# Side-chain swaps in a minibinder against a phage replisome organizer domain

The binder covers a surface made of an exposed strand near the target's N-terminus and a neighbouring helical face, where hydrophobic side chains lie among lysines and an arginine. The target is a phage replisome organizer N-terminal domain-containing protein from Eubacteriales.

Target sequence: MADNRKYYYLKLKEGFFESDEIRILESMKDGYIYSNILLKLYLKSLRNEGRLMYRNVIPFTPEILATLVGHQVGTVEKALETFKSLDLIEILDNGAIYMMDIQNFIGKSSTEADRQREYYNKIKNEKALLGDAGGDSAA

Starting minibinder, 70 residues: QRRFRFTERRGPNRVTLEGPNFTIVLFFSEGDDGSSFSLKLSIEDDDDEDELPNFAVDNFLLFIRAIRAR

In silico complex, binder last:
């Protein structure tokens, strides 16, 4: 029977919690909540390559993010301002939040090599511009 | 120690945190960029792909703080 479990994989460097940015966050008032929010946002961004978006189409608002991470909107808004000031996030042109350095943390439920192979193959299949090798697109 | 909402099991290169509806495995490894923690989180789920494992993250962070407190 198929397993209904979801798997998240996140690789953290040994000094992650000792980094200047995390130490600054945790020294602030409510700083422990901010690092909690940060990690949850990293996990939520994994399926959209570091972007906080609904189904890769619509950027999450701070109100939606607050619901997703389980904190009040005002707290999430202040956390996002702090993250931006520490270069932990970037606001993209479409309004979406991008988690900086996400490439150091990318992982899924299986081995990292298997997931990167699937991702690479997916990108290769989506590149129709140079894909004349077997015939024209059926699209 | 602190009260966690999970049972801790230790192995040679891993610590497993078993909760009521989640399992967290911390792998301690050395890689090209130094030593690292690899977090593998599994939770029981229905079909909500947007659901975030907040409960598991909260327990993971409580555990990390407990082992780093001194």

Binder strand 4 pairs with the target strand through backbone hydrogen bonds running from target K6 to E14. Binder helix 1 lies across target F17, N36, L39, K40 and K44. All structures and outcomes here are computed rather than measured, so real binding may differ. Each round modifies the parent, meaning the best design so far.

## Round 1: L39H

L39H makes a poorer predicted binder than the starting design. Binder L39, in strand 4, hydrogen-bonds to the backbone of target L10 and rests against that residue. The variant cannot be placed reliably, so its contacts are unknown, but a polar ring plausibly suits this greasy neighbour less well.

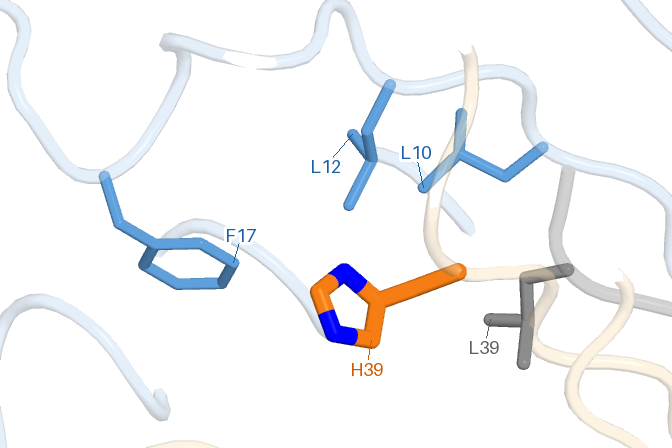
L39H is overlaid on the parent's pose, with the old side chain gray, the new one orange and target L10, L12 and F17 blue. In every panel, a dashed line is a polar contact in that particular model; the text follows the consensus of the predictions, so the two can differ.

## Round 2: D58G

D58G is expected to reduce affinity. From helix 1, binder D58 forms a hydrogen bond with target N36 and a salt bridge with target K40. Glycine has no side chain to do either and also tends to loosen helices, which may explain why the variant's position is uncertain.

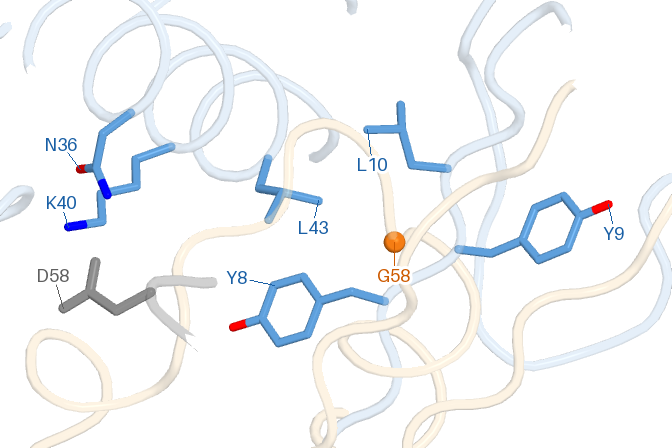
D58G is shown on the parent's pose near target N36, K40 and L43.

## Round 3: D58E

With D58E, the modelled interaction gets weaker. Glutamate keeps the negative charge but carries it one methylene farther out, and no dependable binding mode emerges. Charge alone seems insufficient beside target N36 and K40.

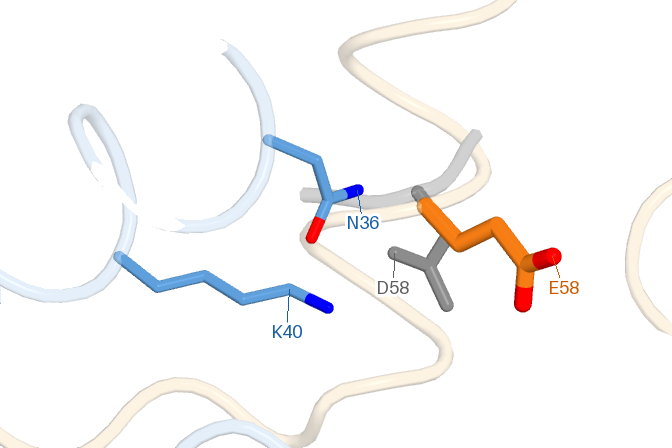
D58E is laid onto the parent's pose beside target N36 and K40.

## Round 4: D58S

D58S gives a poorer predicted binder, again without a trustworthy placement. Serine can hydrogen-bond but cannot form a salt bridge with target K40. Together, the swaps at binder position 58 suggest that both the charge and the short reach of aspartate matter.

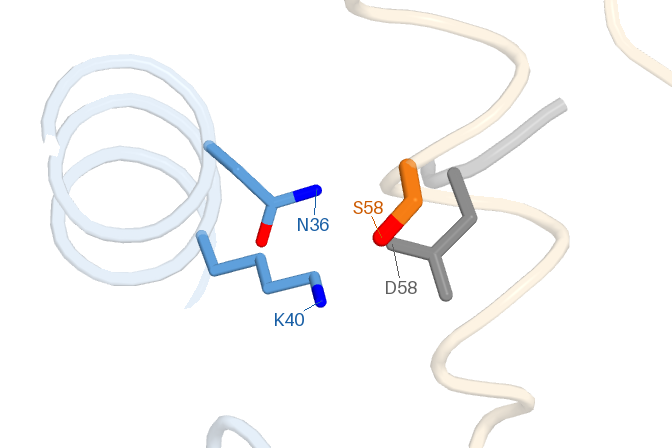
D58S appears on the parent's pose with target N36 and K40.

## Round 5: F37H/N54Q

The F37H/N54Q pair is expected to reduce affinity. Binder F37, in strand 4, pairs with the backbone of target L12. Binder N54, in helix 1, touches target K40 and V69 and hydrogen-bonds to the target L68 backbone. The variant's contacts are unresolved, and either the more polar ring or the longer amide could be responsible.

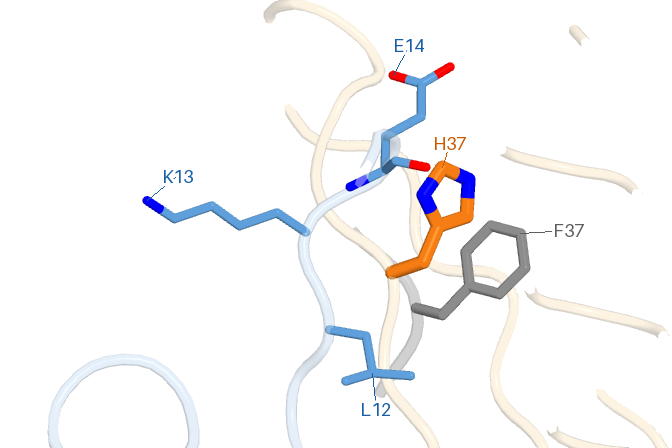
F37H is superimposed on the parent's pose near target L12, K13 and E14.

## Round 6: L52P

The modelled interaction weakens with L52P. Binder L52, in helix 1, nestles against target K40, K44, L68 and V69. Proline offers less reach and lacks a backbone NH, so it may disturb both packing and helix shape, though the predicted complex is too uncertain to tell.

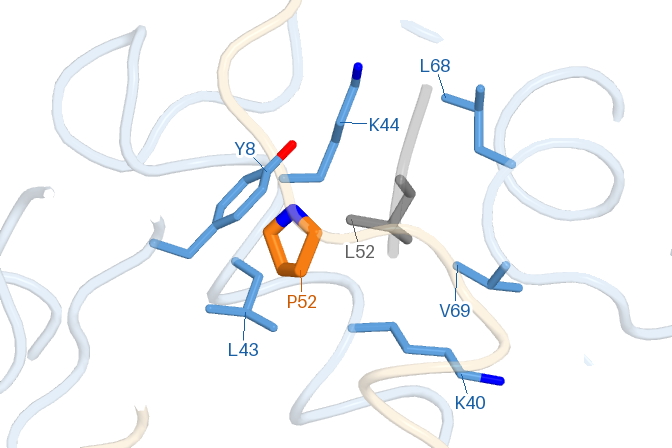
L52P is set on the parent's pose among target K40, K44, L68 and V69.

## Round 7: D45Y/R65L

D45Y/R65L is a poorer predicted binder. Binder D45, in the loop after strand 4, bonds to the backbone of target N4 and forms a salt bridge with target K6. Binder R65, in helix 1, leans on target Y32 and hydrogen-bonds to it. Both swaps remove a charge, but their effects cannot be separated, and the variant has no reliable docking position.

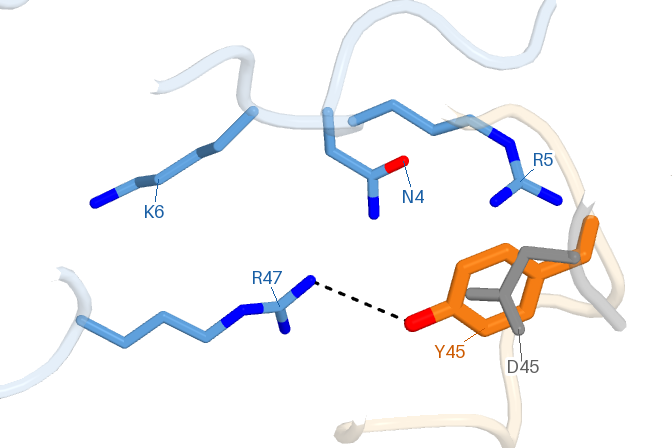
D45Y is shown with target N4, R5, K6 and R47.

## Round 8: F37H/L39N

Predicted affinity falls with F37H/L39N. In the parent, these strand 4 residues pair with target L12 and L10, while the variant's arrangement is unclear. Polar side chains probably fit this hydrophobic stretch poorly, in line with L39H, although neither swap is isolated here.

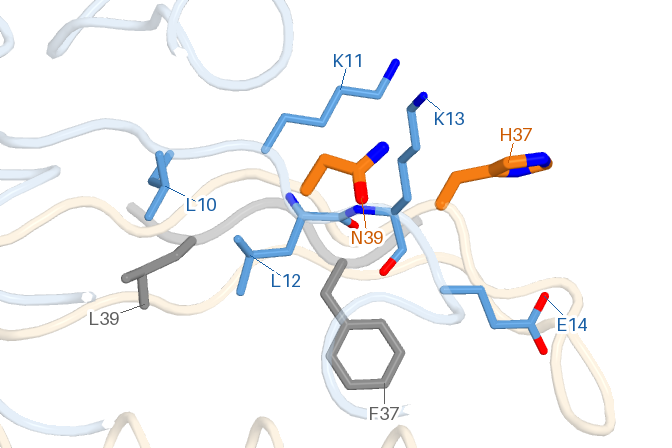
F37H and L39N are overlaid on the parent's pose along target L10 to E14.

## Round 9: D48E/F60N

D48E/F60N weakens the modelled interaction and leaves the binder's placement in doubt. Binder loop residue D48 only grazes target K6, whereas F60 in binder helix 1 sits against target L12 and L39. Losing that aromatic packing is the likelier cause, but the paired swap cannot establish it.

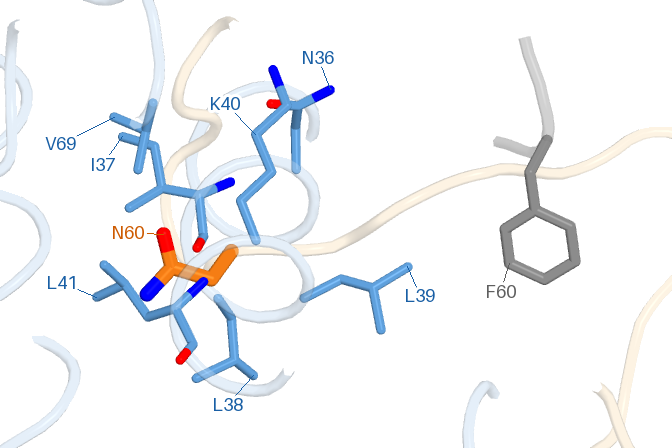
F60N is placed on the parent's pose near target N36, L39 and K40.

## Round 10: L39F

L39F leaves predicted affinity about the same, so the starting design is still the parent. Like leucine, binder F39 keeps the backbone bond and packing with target L10. Set beside histidine, this suggests that hydrophobic character matters more here than exact shape.

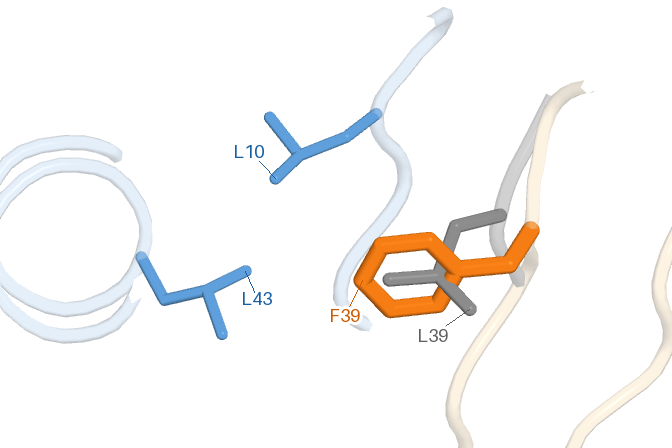
L39F is shown beside target L10 and L43.

## Round 11: S35P/D46N

S35P/D46N is expected to enhance affinity greatly and becomes the parent. In strand 4, binder P35 retains serine's backbone bond and packing with target E14. Binder loop residue 46 exchanges a glancing contact with target N4 for one with K6.

The whole binder also shifts. Its F37 now meets target E14, its E49 meets target K6, and its V57 meets target L43. Binder D50 stops packing against target Y54, and binder L52 leaves target K44 and V69. Proline may stiffen the strand's end, or the neutral loop residue may allow a better seating, but the local contacts do not explain the gain or single out either swap.

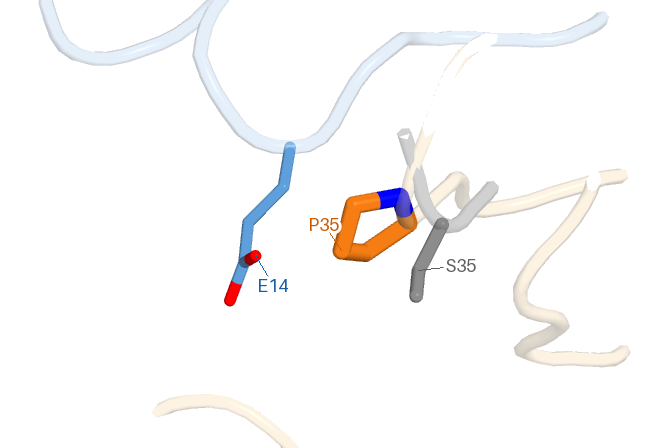
S35P is shown by target E14, with the old binder laid onto the new pose.

## Round 12: P53M

P53M yields a better predicted binder and is carried forward. In helix 1, binder P53 contacts only target Y8, while methionine also reaches target L43, K44 and R47. Its flexible, nonpolar chain probably fills the space between the ring, the leucine and the aliphatic stems of the basic residues. Nearby, binder E49 moves its packing from target K6 to Y8, and binder N54 gains a hydrogen bond to target K44.

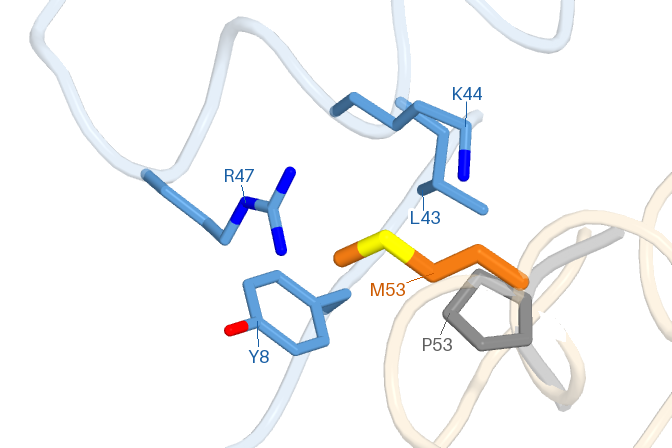
P53M is shown among target Y8, L43, K44 and R47.

## Round 13: K40R/S42T

K40R/S42T leaves the modelled interaction about as strong, and the parent stays. In binder strand 4, K40 lies against target Y9, whereas arginine merely brushes target Y8 and Y9. Binder T42 keeps serine's packing with target Y7 but lacks its hydrogen bond to target R5, which appears dispensable.

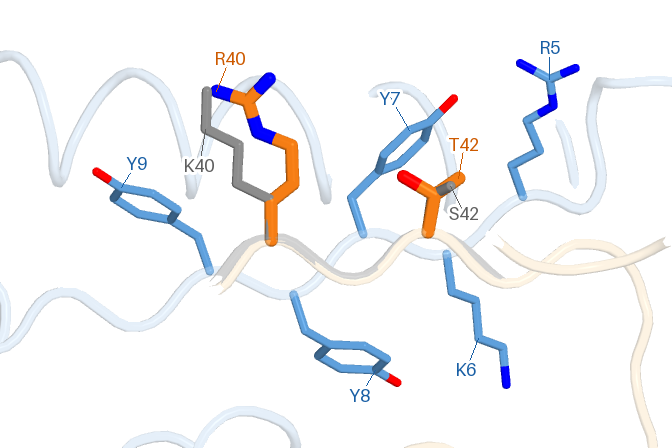
K40R and S42T are shown along target R5 to Y9, with the old binder laid onto the new pose.

## Round 14: K40R/E44S

Expected affinity holds steady with K40R/E44S, which is not kept. This time binder R40 maintains the contact with target Y9. At the end of strand 4, binder S44 still touches target R5 but loses glutamate's salt bridge, while binder S42 gains a backbone hydrogen bond to that arginine. These changes may offset each other, or each may count for little.

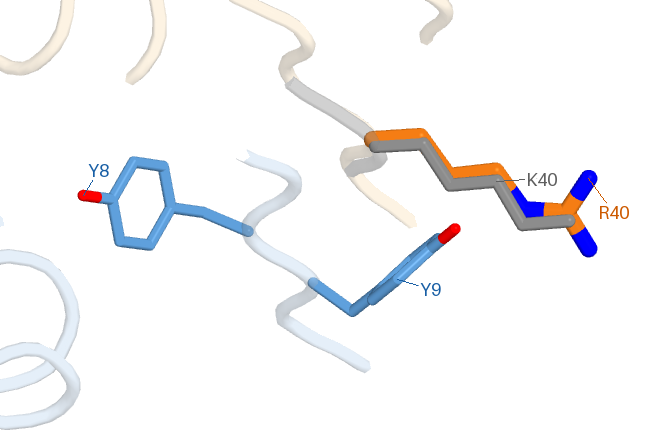
K40R is shown next to target Y8 and Y9.

## Round 15: M53D

M53D is a far poorer predicted binder and is dropped. Aspartate touches only target L43, giving up methionine's contacts with target Y8, K44 and R47. The binder shifts, so that its S36 loses target K11 and its S38 loses target Y9. New packing of binder F60 against target L39 and a salt bridge from binder R68 to target E26 do not compensate. Despite the positive charges nearby, position 53 appears to favor nonpolar bulk over a short acid.

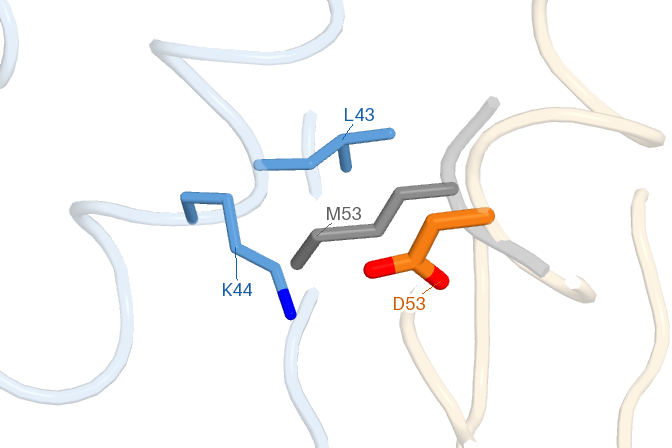
M53D is shown near target L43 and K44, with the old binder laid onto the new pose.

## Round 16: F37M

F37M makes little difference to predicted affinity, so the parent keeps phenylalanine. Binder M37 preserves the backbone bond to target L12 but no longer rests on target E14. An aromatic ring seems unnecessary when another hydrophobic side chain takes its place.

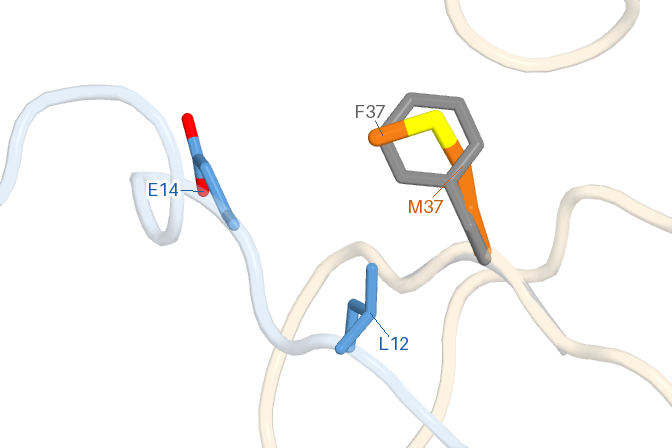
F37M is shown with target L12 and E14.

## Round 17: G11E/S42T

G11E/S42T is a comparable predicted binder and is not adopted. Binder position 11, in strand 1, makes no lasting contact with the target as either residue. Binder T42 stays against target Y7 and replaces the hydrogen bond to target R5 with packing, apparently an even trade.

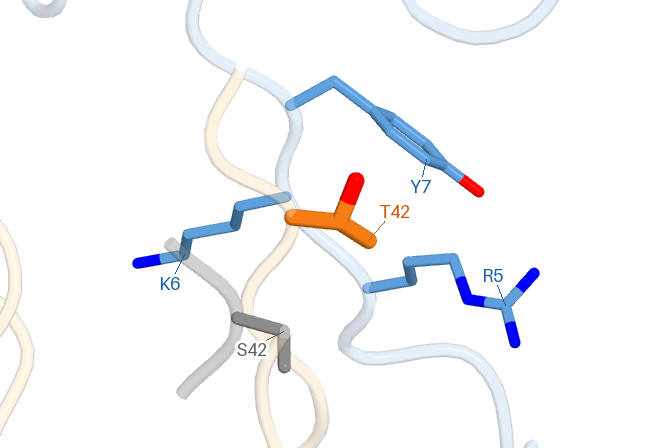
S42T is shown beside target R5, K6 and Y7.

## Round 18: I43V/D45N

With I43V/D45N, modelled binding strength is essentially unchanged, and the parent stands. In strand 4, binder V43 keeps the backbone bond to target K6 but loses isoleucine's contact with target Y8. Binder N45 gives up the hydrogen bond and packing with target N4. These contacts near the interface's edge seem to contribute little.

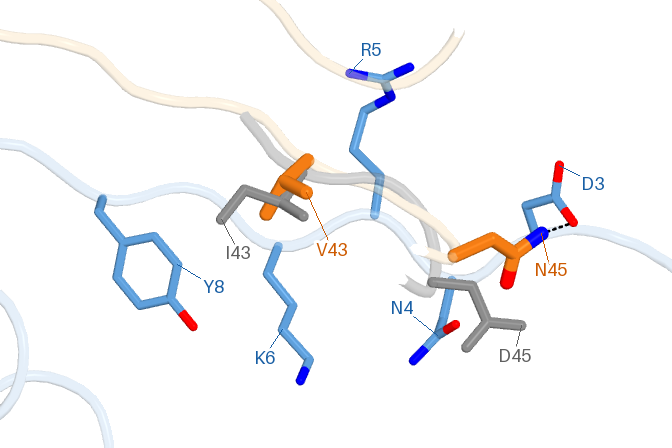
I43V and D45N are shown near target N4, K6 and Y8.

## The design carrying S35P/D46N/P53M

The best design overall carries S35P/D46N/P53M. It is a far better predicted binder than the start, and its interface is modelled with confidence.

Final sequence: QRRFRFTERRGPNRVTLEGPNFTIVLFFSEGDDGPSFSLKLSIEDNDDEDELMNFAVDNFLLFIRAIRAR

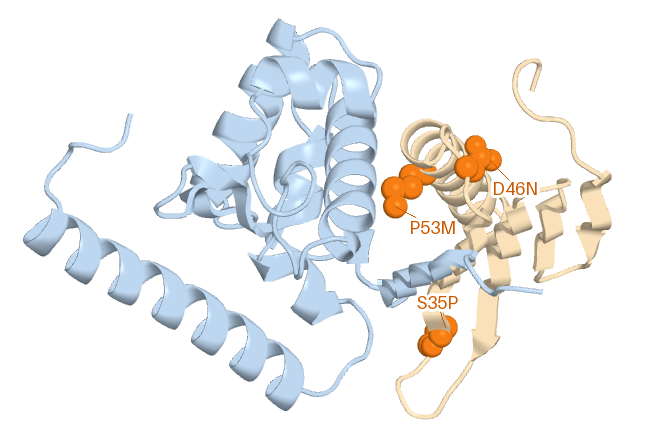
The whole complex shows the target in pale blue and the binder in pale orange, with the S35P, D46N and P53M side chains as orange spheres.

## What this target wants from a binder

The predictions favor a strand that pairs with the target backbone through binder positions 35, 37, 39, 41 and 43. Hydrophobic side chains suit its middle, with F or M at 37 and L or F at 39. Binder P35 and N46 are favored as a pair, while the modest swaps tried at 40, 42, 43 and 44 are tolerated.

On the binder helix, they favor methionine at 53 to fill the space by target Y8, L43, K44 and R47, and aspartate at 58 to meet target N36 and K40. Binder V57, F60, L61 and I64 cover the hydrophobic patch around target L12, F17 and L39, and binder E49 and D50 pair with basic target residues, though none of these is tested alone.

The predictions argue against aspartate at binder position 53, histidine at 39, proline at 52, and glycine, serine or glutamate at 58. Polar replacements at 37 and 60 also look unfavorable, but that evidence comes only from combined swaps.